The starting design is a 65-residue, three-helix minibinder against a protein from the staphylococcal cassette region SCCmec (isolate CMFT106), possibly a single domain of it.

Target: MRMCLSGSSFDDNLKHNIYFHPAEKRGYSFKPIEYIGLYKDKAIKAIGKVDKVIVTEINESSLSLKTVYPVGTELSIDEYEIVKNKIMVLGKEKWTNLLNEPHYYYLIEDFIETDYKKISKGGSMGVKYFNVNEILNRDCLTTEQIAKELCNKDWE

Starting design: SLSPRDEREIFALIEEAIRRLGARTDADADQIVEHVLNDNAERFGMDLDTAEEVKEAFLKRYRRQ

Structure prediction before any mutation:
Amino acid sequence: MRMCLSGSSFDDNLKHNIYFHPAEKRGYSFKPIEYIGLYKDKAIKAIGKVDKVIVTEINESSLSLKTVYPVGTELSIDEYEIVKNKIMVLGKEKWTNLLNEPHYYYLIEDFIETDYKKISKGGSMGVKYFNVNEILNRDCLTTEQIAKELCNKDWE
Amino acid sequence: SLSPRDEREIFALIEEAIRRLGARTDADADQIVEHVLNDNAERFGMDLDTAEEVKEAFLKRYRRQ
């Protein structure tokens, strides 16, 4: 699970089942991520299973989508239009840079609310990858089961 | 908390990113700040708590200008 600061975008992330950030570096390699954890208010407040990751290209005010994960997958025609419409709505209503700069978009099956509270201050690492199976000492959990189990644990 | 030197360095990275990407709205600035912090938190040894504090400190300074 990748943990991301999301205080400003949290409501839109949940509403649209999407996480996004700028695509800055040329030649930047994407690493596979199974889960996104949204951090706000000193806790992971939602988790979502990543279905696909796309990057946008912007040419003469035209916005196009390219799938970057899983390798060799494409959006169906219907998925493409749904995702493009989400990006256009978000960019027109609030996140203007989505329409002007390339971004990565993490397409989430469903964000599930949780409350994995960070109780320590000045911990060893910032934004990091967590192994959910190690935290919970279990495997083969659904996203809902993970969210439920994390509510009963404190992040040290 | 960050040292004064580390704070100046992360603020400079954020300012450079804002200059490069553009911050057309407050939401754009917020996203750029979060992105830079998410990308550099390990390098600066920031936990997510410290990164939220750095975000708030930067935006308070940025919006006064």

Helix 2 supplies much of the interface, running from target K94–N97 past F20–E24 to C4–S8. The following loop and helix 3 reach target Y39, W155 and the K118–G126 loop. All structures here are predictions, and each effect is computed at the modelled interface rather than measured.

The first candidate combines N38R and E52V, and computed binding goes down sharply. In helix 2, binder N38 lies against target C4 and L5 and hydrogen-bonds to Y19 and the L5 backbone. In helix 3, binder E52 meets target Y39 and the D41 backbone. Arginine may be too long and valine cannot make a side-chain hydrogen bond, but the candidate has no reliable pose in which to check either idea. The starting design remains the baseline.

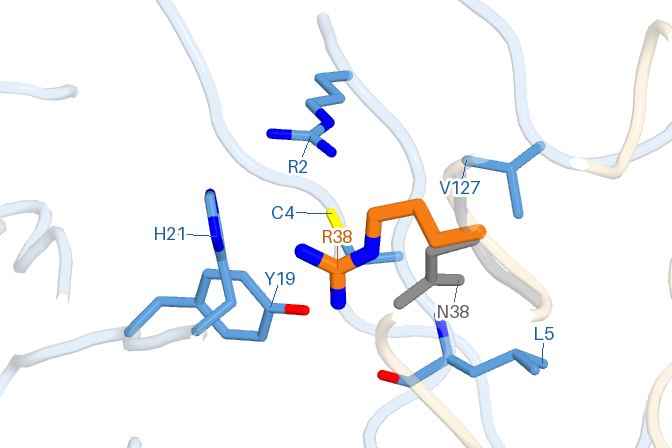
N38R overlaid on the starting pose, with the old side chain gray, the new one orange and target residues including C4, L5 and Y19 blue. These views use one predicted model apiece and draw its polar contacts as dashes; some don't hold up in repeat predictions, and the text doesn't count them.

With D47N and K55V, computed binding goes down. In the binder's loop, neutral N47 still rests on target G122 and G123 but loses the aspartate's salt bridge to K118. In helix 3, valine gives up the lysine's hydrogen bond to target S8 and finds no lasting partner. Either loss could explain the drop.

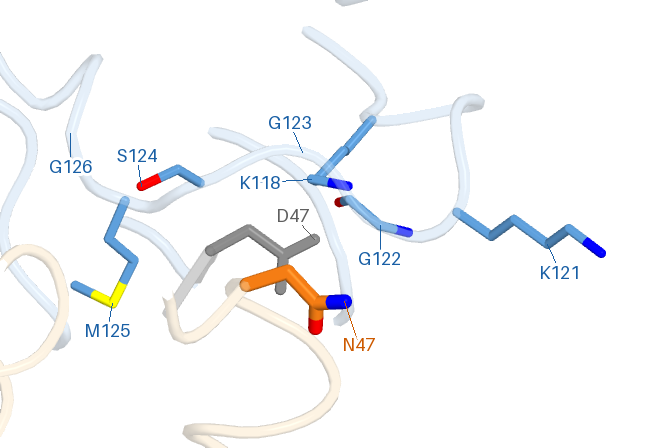
D47N beside target K118, G122 and G123.

Pairing A27P with Q31L sends computed binding up. Proline keeps the alanine's contacts with target K94 and W95, and may stiffen the start of helix 2. Leucine gives up the glutamine's hydrogen bond to target H103 but still sits against F20, P22 and W95, a nonpolar patch that plausibly suits it better. Neither swap is tested alone, and both enter the baseline.

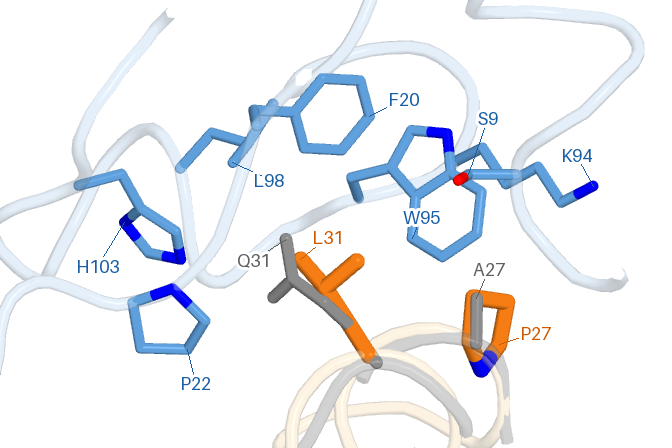
Q31L and A27P with target F20, P22, K94, W95 and H103.

T25Y and E34S take computed binding down steeply. Binder E34, in helix 2, hydrogen-bonds to the backbone of target G7 and S8 and to the S8 side chain. A carboxylate suits the exposed amides at the start of a helix, whereas the short serine only grazes target L5. The new loop tyrosine leans on target T96, but neighbouring binder R24 loses its hold on target T96, N97 and N100.

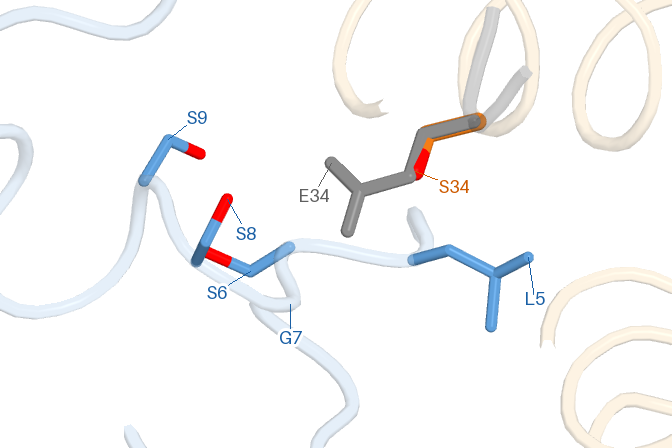
E34S next to target L5 through S9.

The next candidate carries T25I and D39E, and computed binding goes far down. In helix 2, the longer E39 gains a salt bridge to target R2. Isoleucine, however, loses the threonine's light touch on target K94 and T96, and nearby binder G22 and R24 lose their hydrogen bonds to target N97. Disturbing this loop may cost more than the bridge returns.

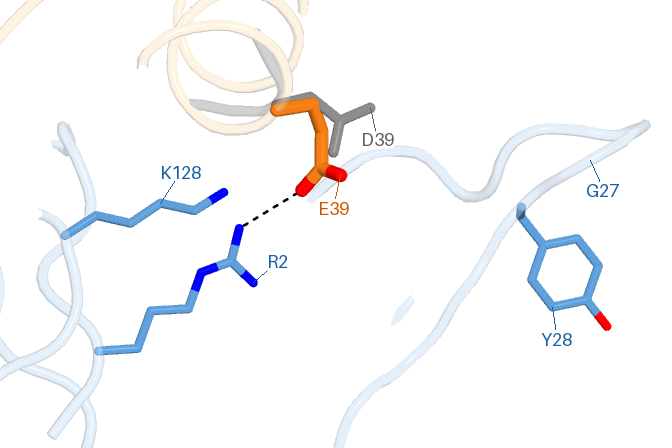
D39E with target R2, Y28 and K128.

After E42R and E52M, computed binding goes down. Binder position 42, in helix 2, only skims the target with either side chain. Methionine at 52 removes a negative charge near target D41, but also forfeits the hydrogen bond to that residue's backbone and most of the contact with target L5. Binder E34 and N38 lose some contacts too, so any relief from repulsion seems outweighed.

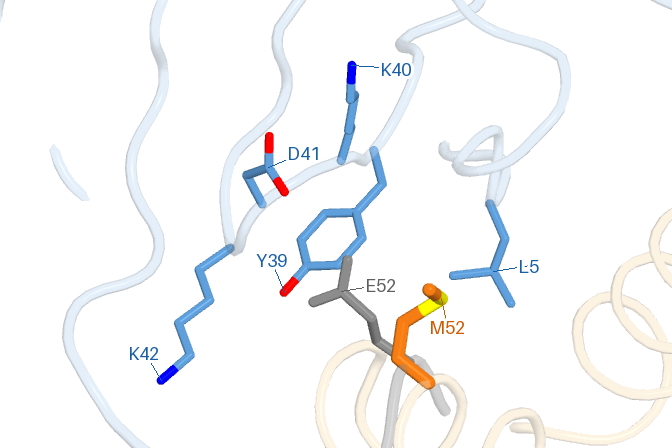
E52M near target L5, Y39, D41 and K42.

Swapping in H35Q and K55F drives computed binding down heavily. Binder H35, in helix 2, lies against target H21, P22 and E24, while binder K55 rests on target L5 and hydrogen-bonds to S8. Glutamine lacks the histidine's ring, and phenylalanine cannot make the lysine's bond. The complex is too uncertain to show which matters more.

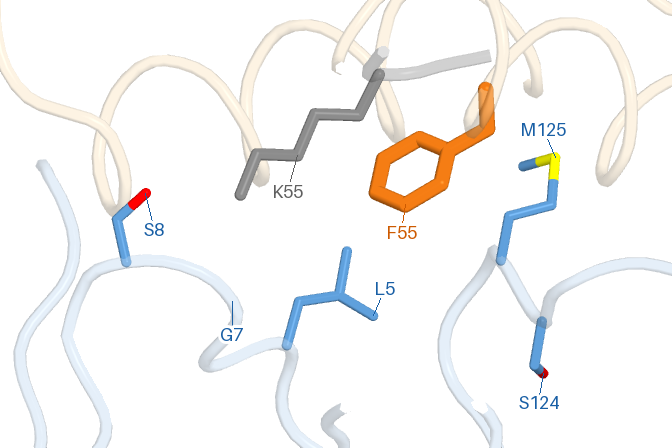
K55F with target L5, G7 and S8.

With T50V and E53D, both in helix 3, computed binding goes up. Neither old side chain has a consistent partner in the baseline. Now D53 forms a salt bridge with target K42, and V50 brushes target G122. Binder D49 also gains backbone hydrogen bonds to target Y39 and K42, and binder L48 reaches target M3, although binder D47 loses its bond to target G122. The start of the helix appears to seat better, and both swaps join the baseline.

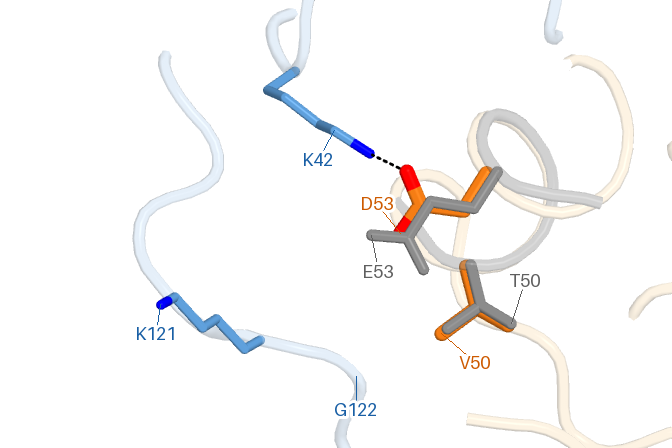
E53D and T50V with target K42, K121 and G122.

E42A together with K55Y brings computed binding down sharply. Binder E42 has only a glancing contact with target G126 to lose, whereas binder K55 engages target L5 and S8. The bulky tyrosine is therefore the likelier cause, though the candidate cannot be placed on the target with confidence.

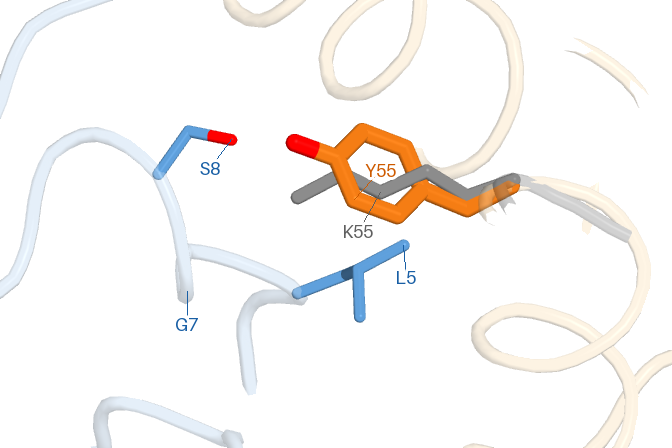
K55Y overlaid on the baseline pose, beside target L5, G7 and S8.

For T25N and A41M, computed binding holds about steady. Asparagine turns the threonine's faint loop contact into a hydrogen bond with target T96, and methionine in helix 2 only grazes target G126 and K128. Binder L21 and D47 gain hydrogen bonds to target N97 and S124, respectively. The contacts do not explain why these additions bring no gain, and the baseline stays as it is.

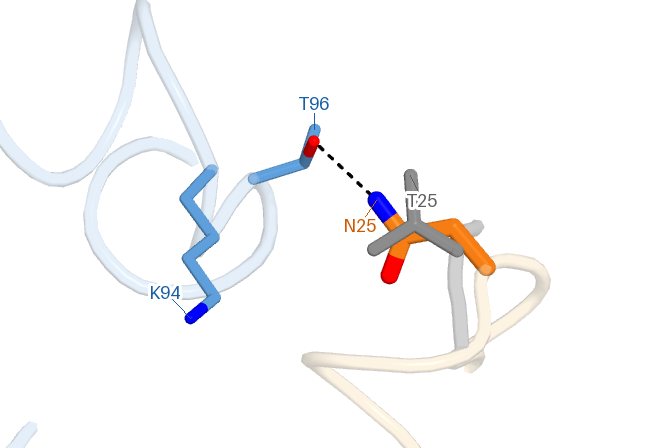
T25N beside target K94 and T96.

Combining D39E with E42A leaves computed binding essentially unchanged. Binder E39 forms salt bridges to target R2 and K128, perhaps too exposed to water to add much, and binder A42 stays at the fringe by target M125 and G126. Neither is kept. Since D39E is tolerated here, T25I becomes the likelier cause of the earlier drop, although the baseline has since changed.

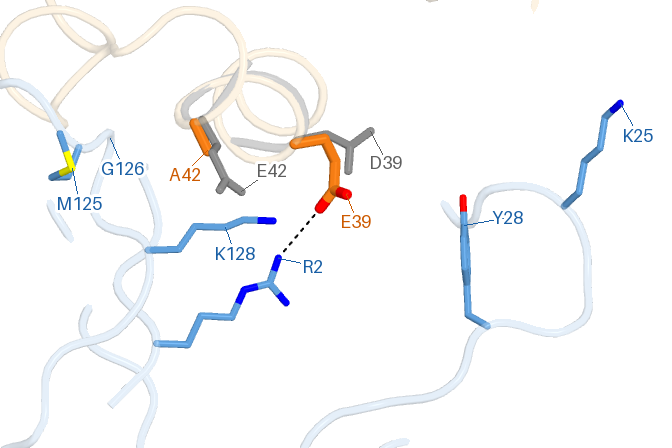
D39E and E42A with target R2, M125, G126 and K128.

When T25N is paired with K55Y, computed binding goes down a long way. No dependable pose emerges, so the new contacts are unknown. T25N is tolerated alongside A41M, which points again to the tyrosine. A rigid ring probably cannot copy the way lysine lies along target L5 while reaching S8.

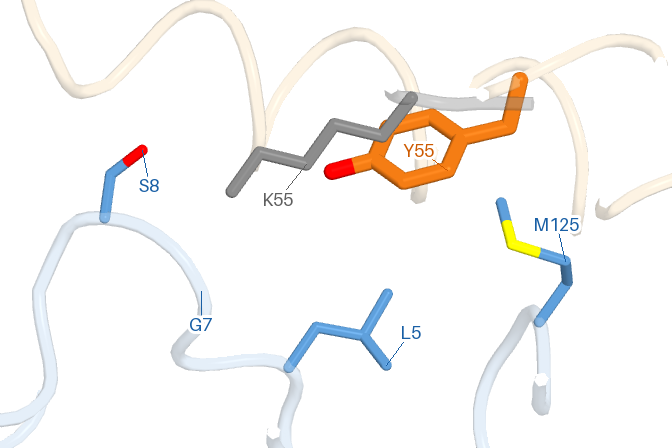
K55Y with target L5, G7, S8 and M125.

D28T and N38L push computed binding far down. In helix 2, binder D28 hydrogen-bonds to the backbone of target T96 and N97, and binder N38 to that of target L5. Threonine has less reach than aspartate and no charge, while leucine resembles asparagine in size but has no polar group. Both anchors may be lost, though the predicted placement is too doubtful to confirm it.

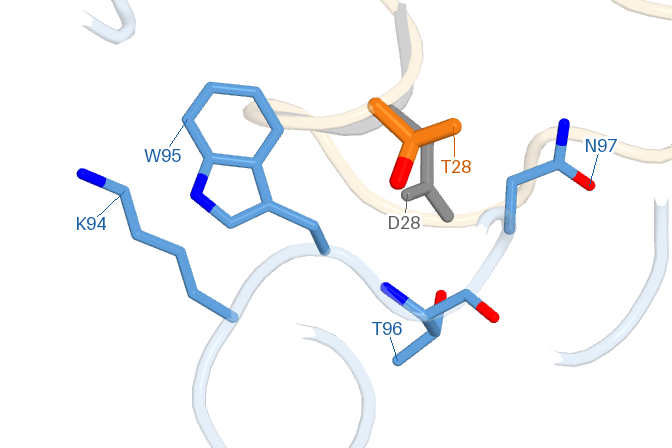
D28T beside target K94 through N97.

With D30L and N38E, computed binding goes down by a wide margin. Both new helix 2 side chains still touch their partners, L30 at target S8 and E38 at target L5, but neither keeps the hydrogen bond there. Position 38 also loses target C4, and binder L37 comes off target L5. Contact alone seems insufficient here, and charged glutamate cannot donate a hydrogen bond as asparagine can.

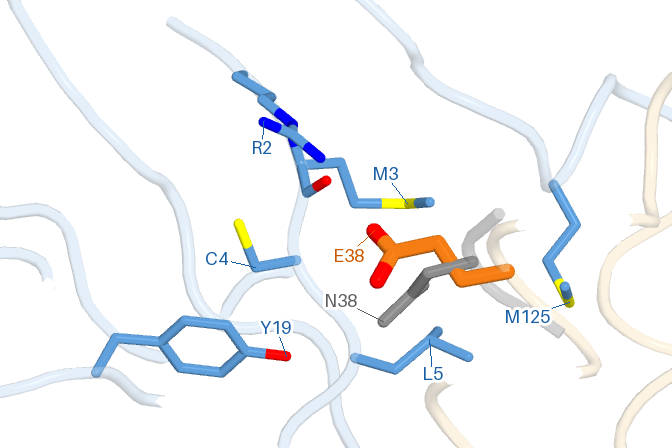
N38E with target C4, L5 and Y19.

I18L plus E42A makes little difference to computed binding. Binder position 18, in helix 1, has no persistent target contact as either isoleucine or leucine. Alanine at 42 skims the target loop around G126 much as glutamate does, so this charge looks dispensable. Neither swap is adopted.

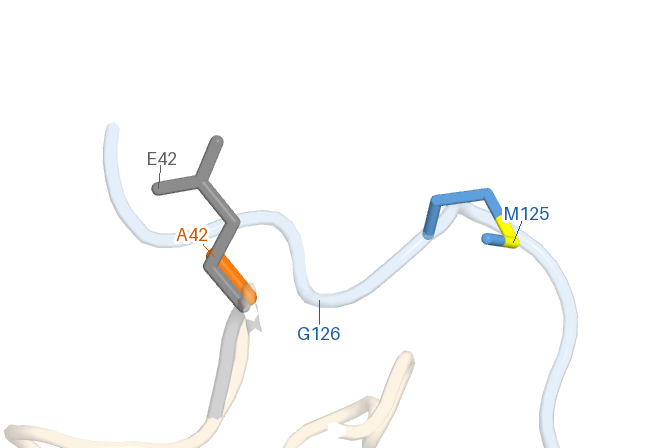
E42A near target M125 and G126.

A candidate with D39E and A41M comes out about level in computed binding. Binder E39 again bridges to target R2 and K128, while M41, like the alanine it replaces, merely brushes target G126. Longer side chains at this edge seem to add little, and the baseline stands.

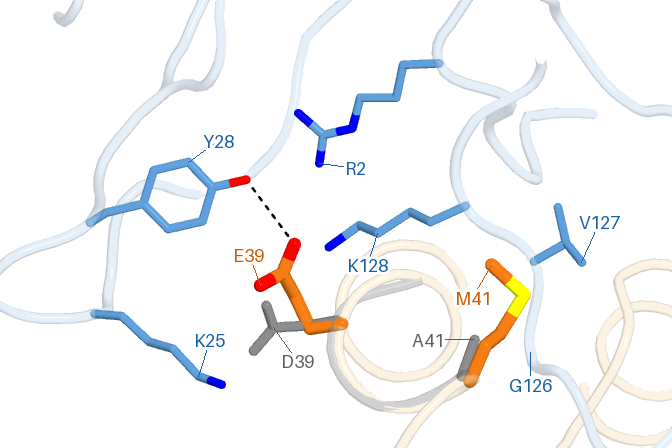
D39E and A41M with target R2, G126 and K128.

The best design overall carries A27P, Q31L, T50V and E53D. Its computed binding is far above that of the start, and its interface is predicted with confidence.

Final design: SLSPRDEREIFALIEEAIRRLGARTDPDADLIVEHVLNDNAERFGMDLDVAEDVKEAFLKRYRRQ

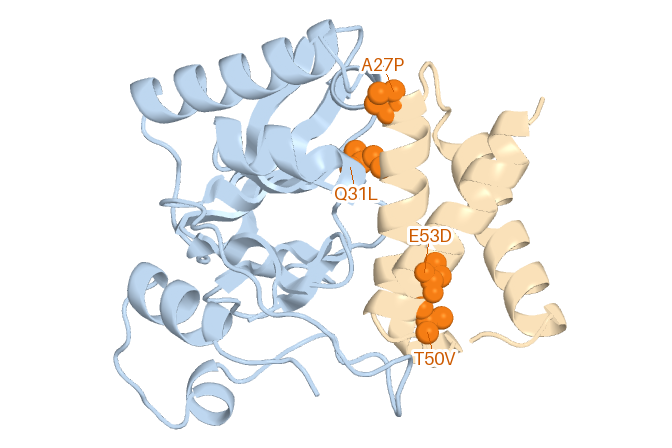
The whole final complex, with the target pale blue, the binder pale orange and the side chains changed by A27P, Q31L, T50V and E53D as orange spheres.

Against this target, the predictions favor a helix 2 whose polar side chains bond to exposed backbone: binder D28 at target T96 and N97, binder E34 at target G7 and S8, and binder N38 at target L5. Binder D30 and K55 add hydrogen bonds to target S8, and binder H35 covers target H21 and P22. Nonpolar side chains are favored among these anchors, with binder P27 and L31 around target W95, F20 and P22, and binder L37 and L48 on target L5. Around the start of helix 3, acids suit the target's lysines, with binder D47 and D49 facing target K118, and binder E52 and D53 facing target K42.

Because the swaps come in pairs, individual preferences remain inferences. On the binder, the predictions argue against aromatics or valine at 55, arginine, leucine or glutamate at 38, nonpolar residues at 52, tyrosine or isoleucine at 25, and shortening E34. Positions 18, 39, 41 and 42 appear to tolerate some change, but the extra salt bridges and bulk tried at the rim bring no predicted gain in binding.